A tyrosine on a β-strand, with a polar, arginine-rich loop nearby, marks the site where a 125-residue nanobody is modelled against a DUF736 domain-containing protein. All structures and binding effects described here are computed, and none is measured.

Target sequence: MANQPIYKADIQIPADVFKEAKEAGPNDKGLYTITASFWNNDRRQNERQPNYTGQVQVKGKRDGAKGYCSMWDNSGGTPAAVGASSASSEVPF

Starting nanobody: DVQLVESGGGLVNPGGSLRLSCAASGRTSSIFATGWFRQAPGKEREFVVAILYQGITFDAVSLEGRFTISRDNAKNTVYLQINSLRPEDTAVYYCASSKSNDFPGIEDPSGYDYWGQGTLVTVSS

Predicted complex (target, then binder):
Amino acid sequence: MANQPIYKADIQIPADVFKEAKEAGPNDKGLYTITASFWNNDRRQNERQPNYTGQVQVKGKRDGAKGYCSMWDNSGGTPAAVGASSASSEVPF
Amino acid sequence: DVQLVESGGGLVNPGGSLRLSCAASGRTSSIFATGWFRQAPGKEREFVVAILYQGITFDAVSLEGRFTISRDNAKNTVYLQINSLRPEDTAVYYCASSKSNDFPGIEDPSGYDYWGQGTLVTVSS
Repeated sequence: MANQPIYKADIQIPADVFKEAKEAGPNDKGLYTITASFWNNDRRQNERQPNYTGQVQVKGKRDGAKGYCSMWDNSGGTPAAVGASSASSEVPF
Repeated sequence: DVQLVESGGGLVNPGGSLRLSCAASGRTSSIFATGWFRQAPGKEREFVVAILYQGITFDAVSLEGRFTISRDNAKNTVYLQINSLRPEDTAVYYCASSKSNDFPGIEDPSGYDYWGQGTLVTVSS
């Protein structure tokens, strides 16, 4: 397997989400939990746009503050490598 | 290219409500997100609310849920409902949209490609 990550996510945590996490306090192990939820980006038109977009919240805070998140899938970034028939005699566009 | 036109601003009493409209025209199928920002005199532009094309909404928590975004796809129009108006809500309200490119931040004005001219909301004291 490649030594590189196959998914990368940007997670934006607004100050209000941190404030809510602090008010809820850590769990018994001293940990804070932020939940990230992702949906398909069905309007993705180019490789710069994320494959998934969504929201982050303090775990269990359904109506609380939300941050924005996005994720790219780099695992299948090589399009049909077998179909990359540039080795064929066909003229590329 | 997308053109955005805000409407619905005006003078309103404290405690009142107001609905702003943002009508989009042009290549509206390229819109990834639409947001509302506001700018009071002498202050920086401030994020209010946004909606992604999937329907996910974001709001500035400091505004205490008084600002609600909604959308009518048939009219290519996004609405901002402002309730329990306060004098500190006096500002020019701007509609903005991002195209379907890389969109790094919902609250960051630099992520928005198209802006309306703004509509003034004045809350009397």

Numbering is sequential along each chain. Initially, the nanobody's CDR2 spans the target's strands, including that tyrosine, Y68, and reaches the loop at N41 to R43. Each variant is compared with the parent sequence, the best design up to that point. All substitutions are in the nanobody.

The first variant combines I56K in CDR2 with P104G in CDR3. I56 rests against target W39 and G54, and the P104 backbone hydrogen-bonds to target Q12. The pair is computed to be unfavorable, with no reliable binding pose. Lysine may suit the tryptophan surface poorly, or glycine may loosen CDR3.

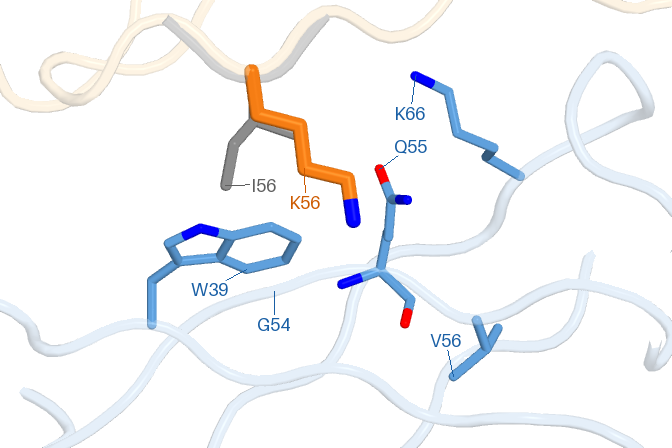
I56K (old side chain gray, new orange) overlaid on the parent pose near target W39, G54 and Q55 (blue). Here and below, any dashes link polar atoms that lie close in one sampled model; the text goes by what most predictions agree on, which may be fewer bonds.

L52I and F58W alter CDR2, where L52 contacts target Y68 and F58 lies across target Q55, K66, G67 and Y68. The computed effect is unfavorable, and the nanobody cannot be placed with confidence. Both substitutions remain hydrophobic, so shape may matter here.

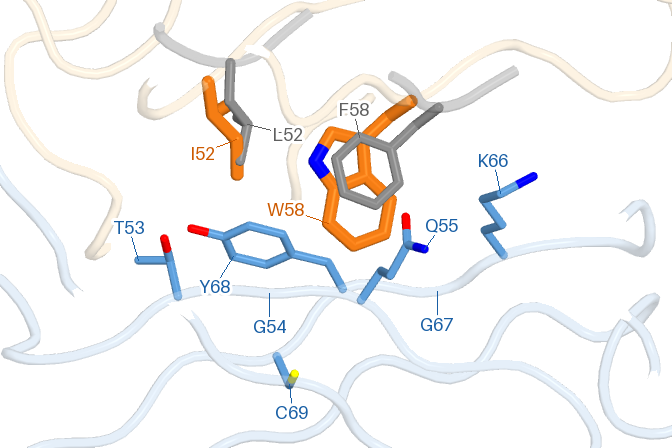
F58W and L52I near target Q55, K66 and Y68.

Next, F32L changes a CDR1 ring that contacts target T53, while L52M replaces the leucine against target Y68. This variant is also computed to be unfavorable and has no dependable pose. A flat ring and a branched chain may fit these strands better than their replacements.

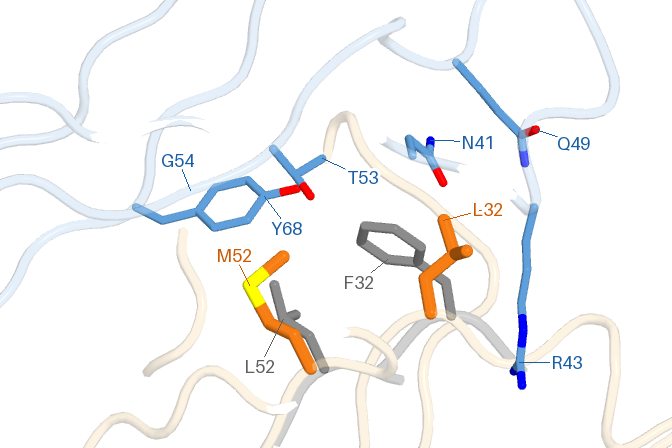
F32L and L52M near target T53 and Y68.

L52Q changes the same leucine, together with Y53V. CDR2 residue Y53 lies against target R43 and hydrogen-bonds to N41 and the backbone of D42 and R43. The result is computed to be unfavorable, leaving the pose uncertain. Glutamine makes a hydrophobic contact polar, and valine is probably too short to reach the loop.

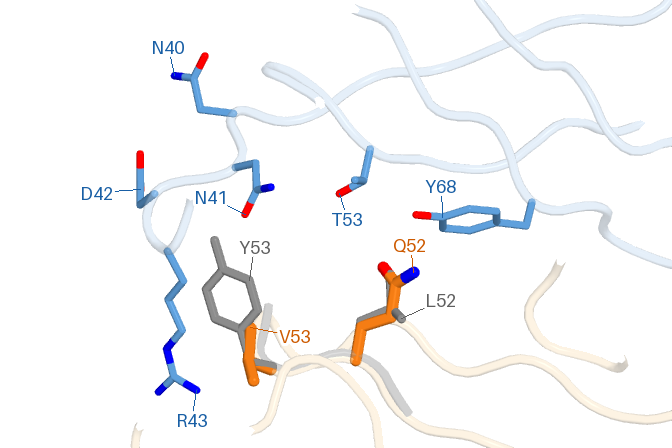
Y53V and L52Q overlaid on the parent pose near target N41, R43 and Y68.

Y53G removes that loop-binding side chain entirely, and F103L changes a CDR3 residue with no persistent target contact. Together they are computed to be unfavorable. No credible pose emerges, plausibly because glycine leaves the target loop unsupported.

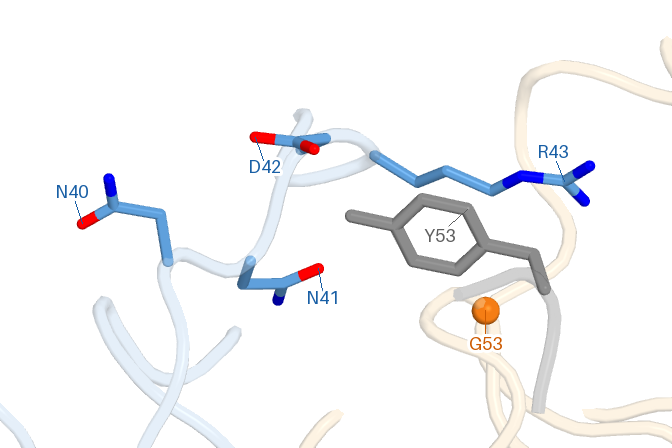
Y53G beside target N41, D42 and R43.

In CDR3, S100D replaces a serine that grazes target Q49, and P104S replaces the proline whose backbone bonds to target Q12. The computed outcome is unfavorable. Without a trustworthy pose, the added charge cannot be separated from the lost rigidity.

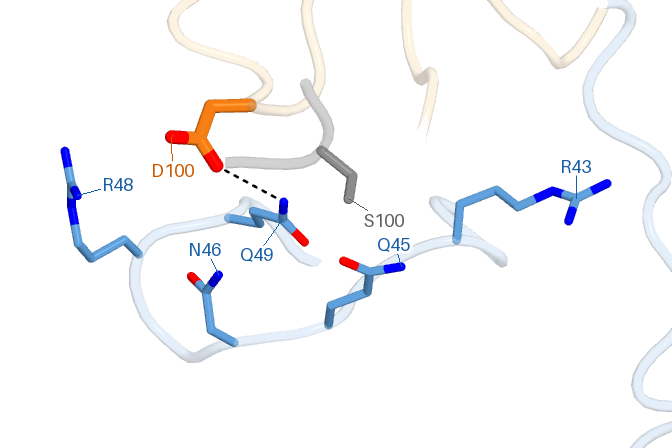
S100D near target N46, R48 and Q49.

F103K and G105F also concern CDR3, where F103 has no lasting contact and G105 only brushes target Q12. The combination is computed to be unfavorable and yields no settled pose. These sparse contacts do not explain the loss, although the loop may need glycine's flexibility.

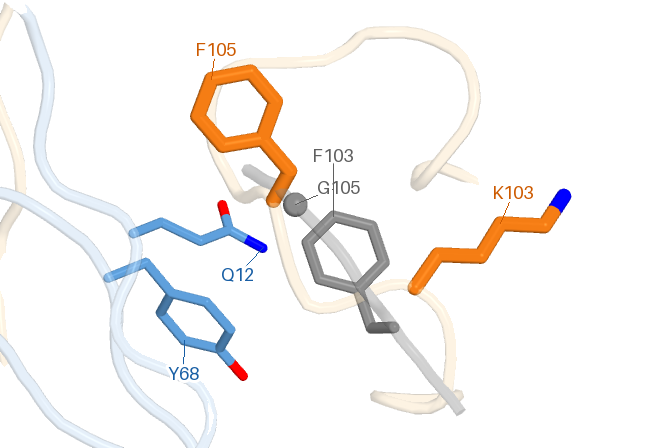
G105F and F103K near target Q12 and Y68.

Y53W enlarges the ring bonded to the target's N41 to R43 loop, and N101S shortens a CDR3 residue that skims target Q49. The variant is computed to be roughly neutral and is not retained. W53 lies against N41, D42 and R43 without the tyrosine's hydrogen bonds. S101 hydrogen-bonds to N41, touches P50 and bonds through its backbone to Y68, while nanobody A24, I31 and R71 reach the target's terminal F93. Gains and losses may cancel.

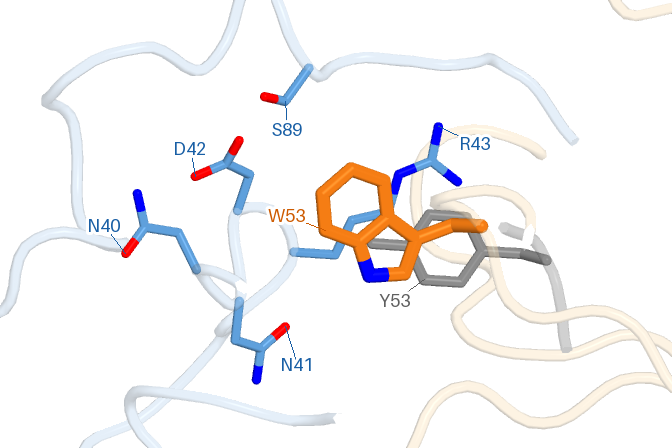
Y53W beside target N41, D42 and R43.

Y53F deletes the hydroxyl from the same tyrosine, and G105M adds a side chain at the glycine close to target Q12. These substitutions are computed to be unfavorable, with no well-defined pose. Since the preceding variant tolerates losing the tyrosine's hydrogen bonds, position 105 is a reasonable suspect.

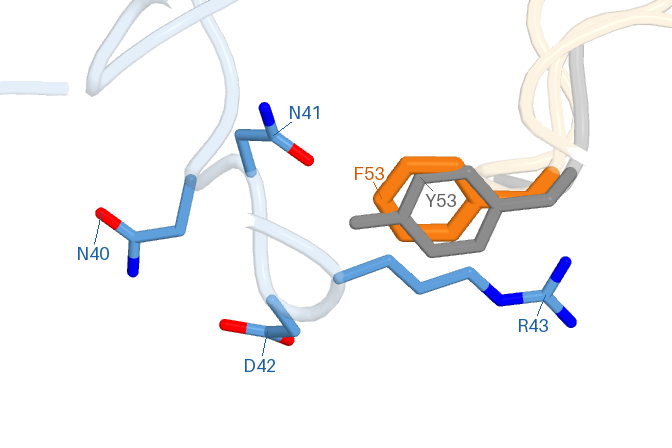
Y53F beside target N41, D42 and R43.

Y53M replaces the loop-binding tyrosine with a flexible chain, and Q54N shortens its neighbor, which hydrogen-bonds to target T53. The pair is computed to be favorable and becomes the parent sequence. The pose shifts, with M53 against target N41, R43 and Q49, and N54 keeping the T53 bond while adding one to the N40 backbone. Nanobody F32 gains target P50, and the T57 backbone switches from target K66 to Q55. Nanobody I31 loses its backbone bond to R43, and framework R71 approaches that like charge. A closer fit of both new side chains may outweigh these costs.

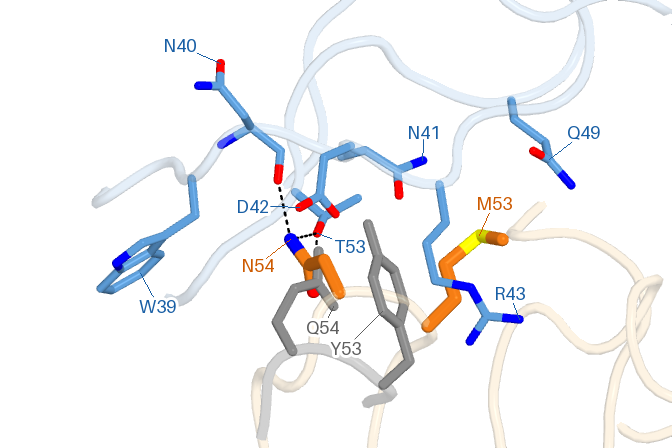
Y53M and Q54N among target N40, N41, R43, Q49 and T53.

R27G removes a CDR1 arginine that makes marginal contact with target E90, and D102M replaces a CDR3 aspartate with no stable partner. The computed effect is favorable, and both are carried forward. G27 makes no steady contact, whereas M102 settles against target Y68 as nanobody F103 leaves it. Nanobody S30 gains target Q45 and a backbone bond to Q49, and L52 gains T53. Methionine likely suits the aromatic surface better than a carboxylate, though R27G may contribute.

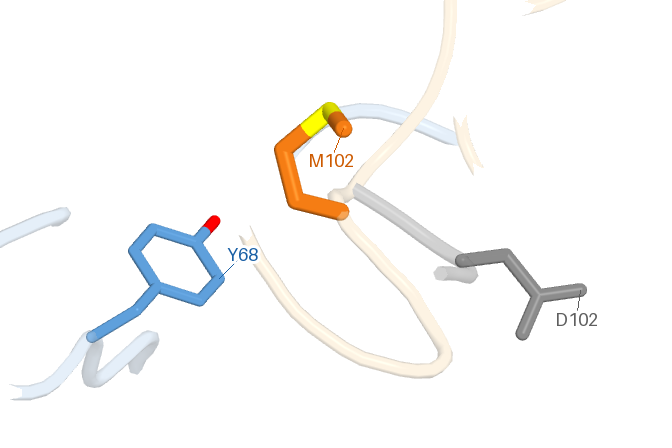
D102M beside target Y68, with the earlier nanobody overlaid on the variant's pose.

G105R and I106L change adjacent CDR3 residues, the glycine at the edge of target Q12 and an isoleucine against target Y68. This variant is computed to be strongly unfavorable and lacks a convincing pose. Arginine may crowd the loop, or leucine may fit Y68 differently.

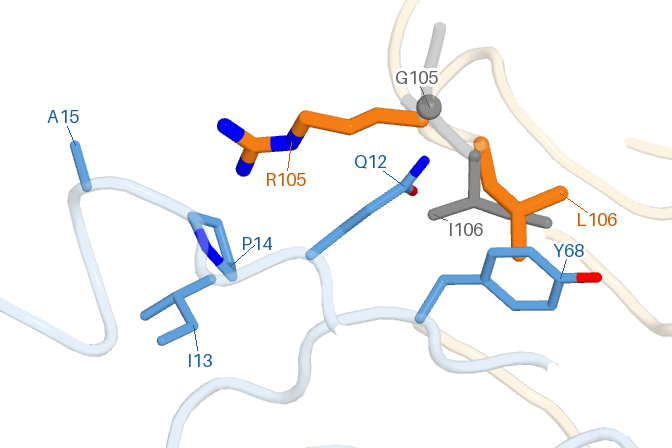
I106L and G105R overlaid on the parent pose near target Q12 and Y68.

S29Y enlarges a CDR1 serine in light contact with target R43 and Q45, while N54E replaces the asparagine bonded to target N40 and T53. A large unfavorable effect is computed, and the pose is unresolved. Glutamate is longer and cannot donate a hydrogen bond as asparagine does, although the new tyrosine could also interfere.

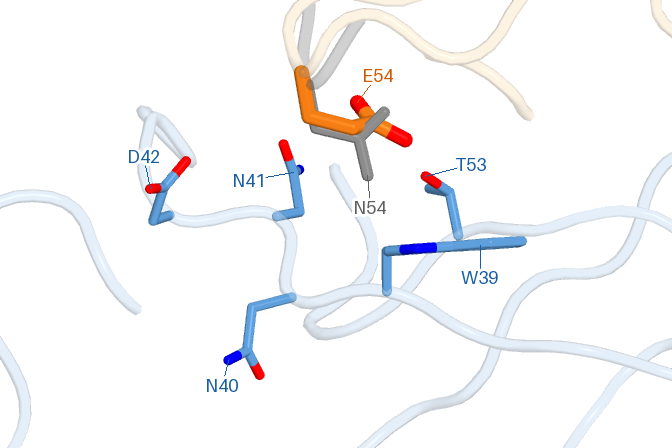
N54E overlaid on the parent pose near target N40 and T53.

N54W replaces that asparagine alongside F32I, at a ring now contacting target Q49, P50, T53 and Y68. The pair is computed to be highly unfavorable, with no secure placement. Tryptophan probably overfills a small polar site, and isoleucine may cover less of the surface than phenylalanine.

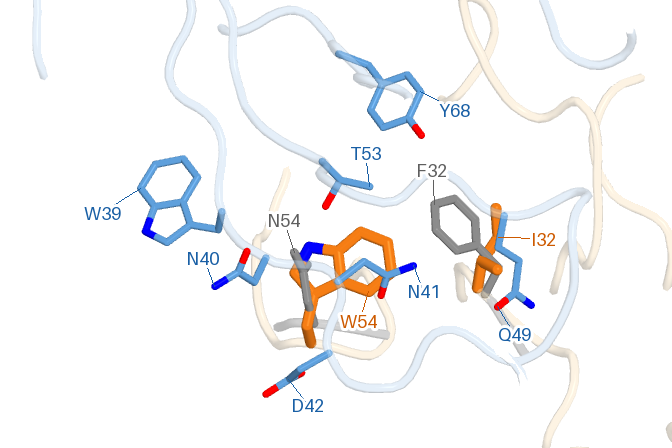
N54W and F32I overlaid on the parent pose near target N40, Q49, T53 and Y68.

M53W and M102D replace the methionine against target N41, R43 and Q49 and the one against target Y68. The computed result is strongly unfavorable, again without a reliable pose. Tryptophan was tolerated at 53 in the starting context, so suspicion leans toward the aspartate, although the shifted pose may have less room for a ring.

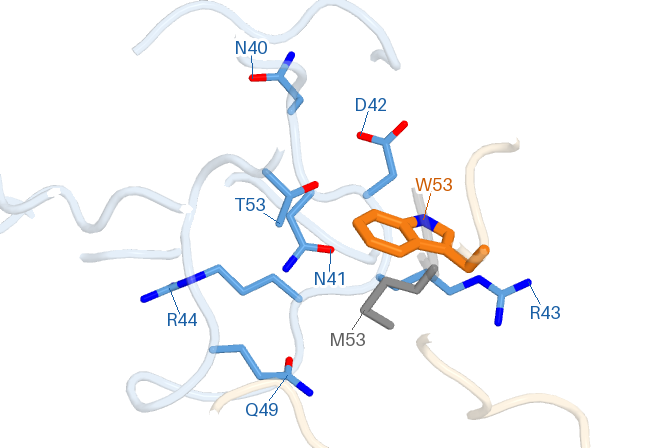
M53W near target N41, R43 and Q49.

S100D is now paired with P104A. In the parent sequence, S100 just reaches target R48 and P104 grazes target Q12. This combination is computed to be favorable and is adopted. D100 lies against R48, forms a salt bridge with it and hydrogen-bonds to target N46, while A104 has no persistent contact. Nanobody S30, F32 and L52 lose contact with Q45, Q49 and T53, respectively. Charge pairing plausibly drives the gain, but S100D was unfavorable with P104S in the starting design, so it appears to depend on the shifted pose or on residue 104.

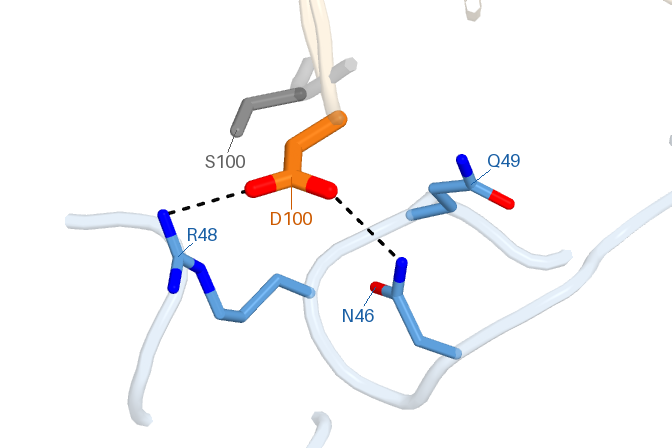
S100D near target N46, R48 and Q49.

L52E puts an acid at the leucine against target Y68, and G105P constrains the glycine near target Q12. They are computed to be very unfavorable, and no dependable pose results. Burying a charge and restricting the CDR3 backbone are both plausible causes.

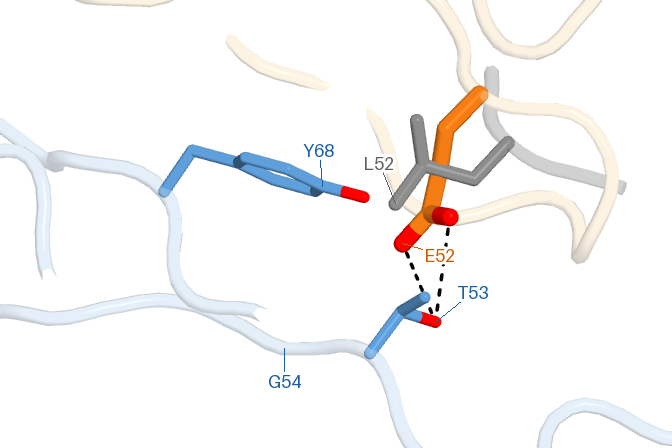
L52E near target T53, G54 and Y68.

N101S and M102D alter neighbors in CDR3. N101 contacts target P50 and Y68 and hydrogen-bonds to the latter, while M102 lies against Y68 with its backbone bonded to target Q12. The variant is computed to be strongly unfavorable. S101 keeps P50 and bonds to the R48 backbone, but D102 has no steady contact. Nanobody I106 also leaves Y68 and D100 loses its packing against R48, although N54 gains target N41. Uncovering Y68 is the likely cost.

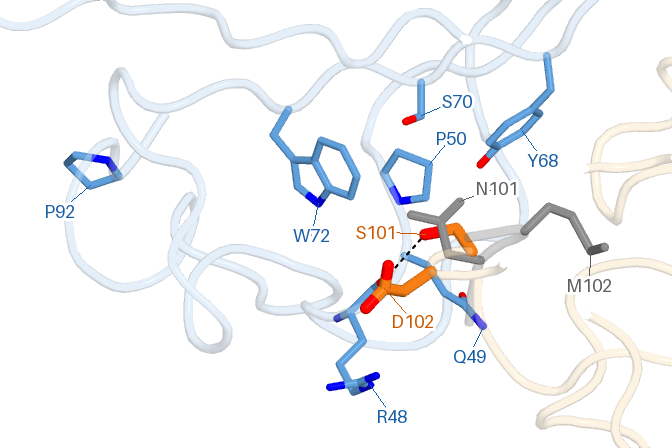
N101S and M102D near target R48, P50 and Y68.

The best design carries R27G, Y53M, Q54N, S100D, D102M and P104A. It is computed to be far more favorable than the start, with moderate confidence in its interface.

Final nanobody: DVQLVESGGGLVNPGGSLRLSCAASGGTSSIFATGWFRQAPGKEREFVVAILMNGITFDAVSLEGRFTISRDNAKNTVYLQINSLRPEDTAVYYCASSKDNMFAGIEDPSGYDYWGQGTLVTVSS

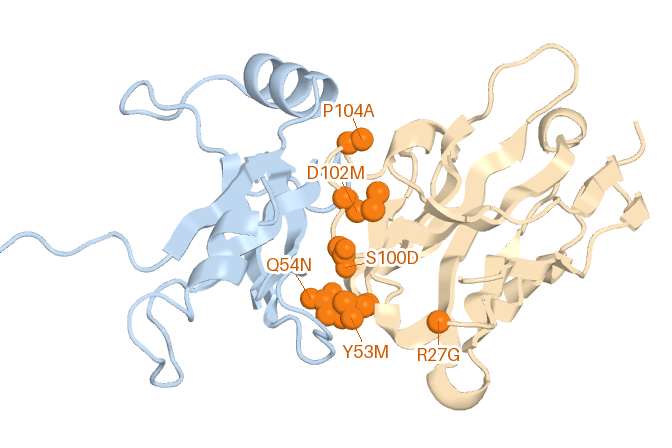
The final complex, with the target pale blue, the nanobody pale orange and substituted side chains as orange spheres.

The predictions favor surrounding target Y68 with hydrophobic side chains, here nanobody F32, L52, F58, M102 and I106, supplemented by a hydrogen bond from N101. On the neighboring strands, they favor hydrophobic I56 against W39 and a short amide at 54 bridging T53 and the N40 backbone. Along the target's polar loop, they favor a flexible methionine at 53 and, in this pose, an aspartate at 100 facing R48 and N46. They disfavor acids at 52 and 102, very short side chains at 53, larger residues at 54 and replacement of G105, and every variant changing F32 or L52 fares worse. Because substitutions always come in pairs, each single-position preference remains an inference.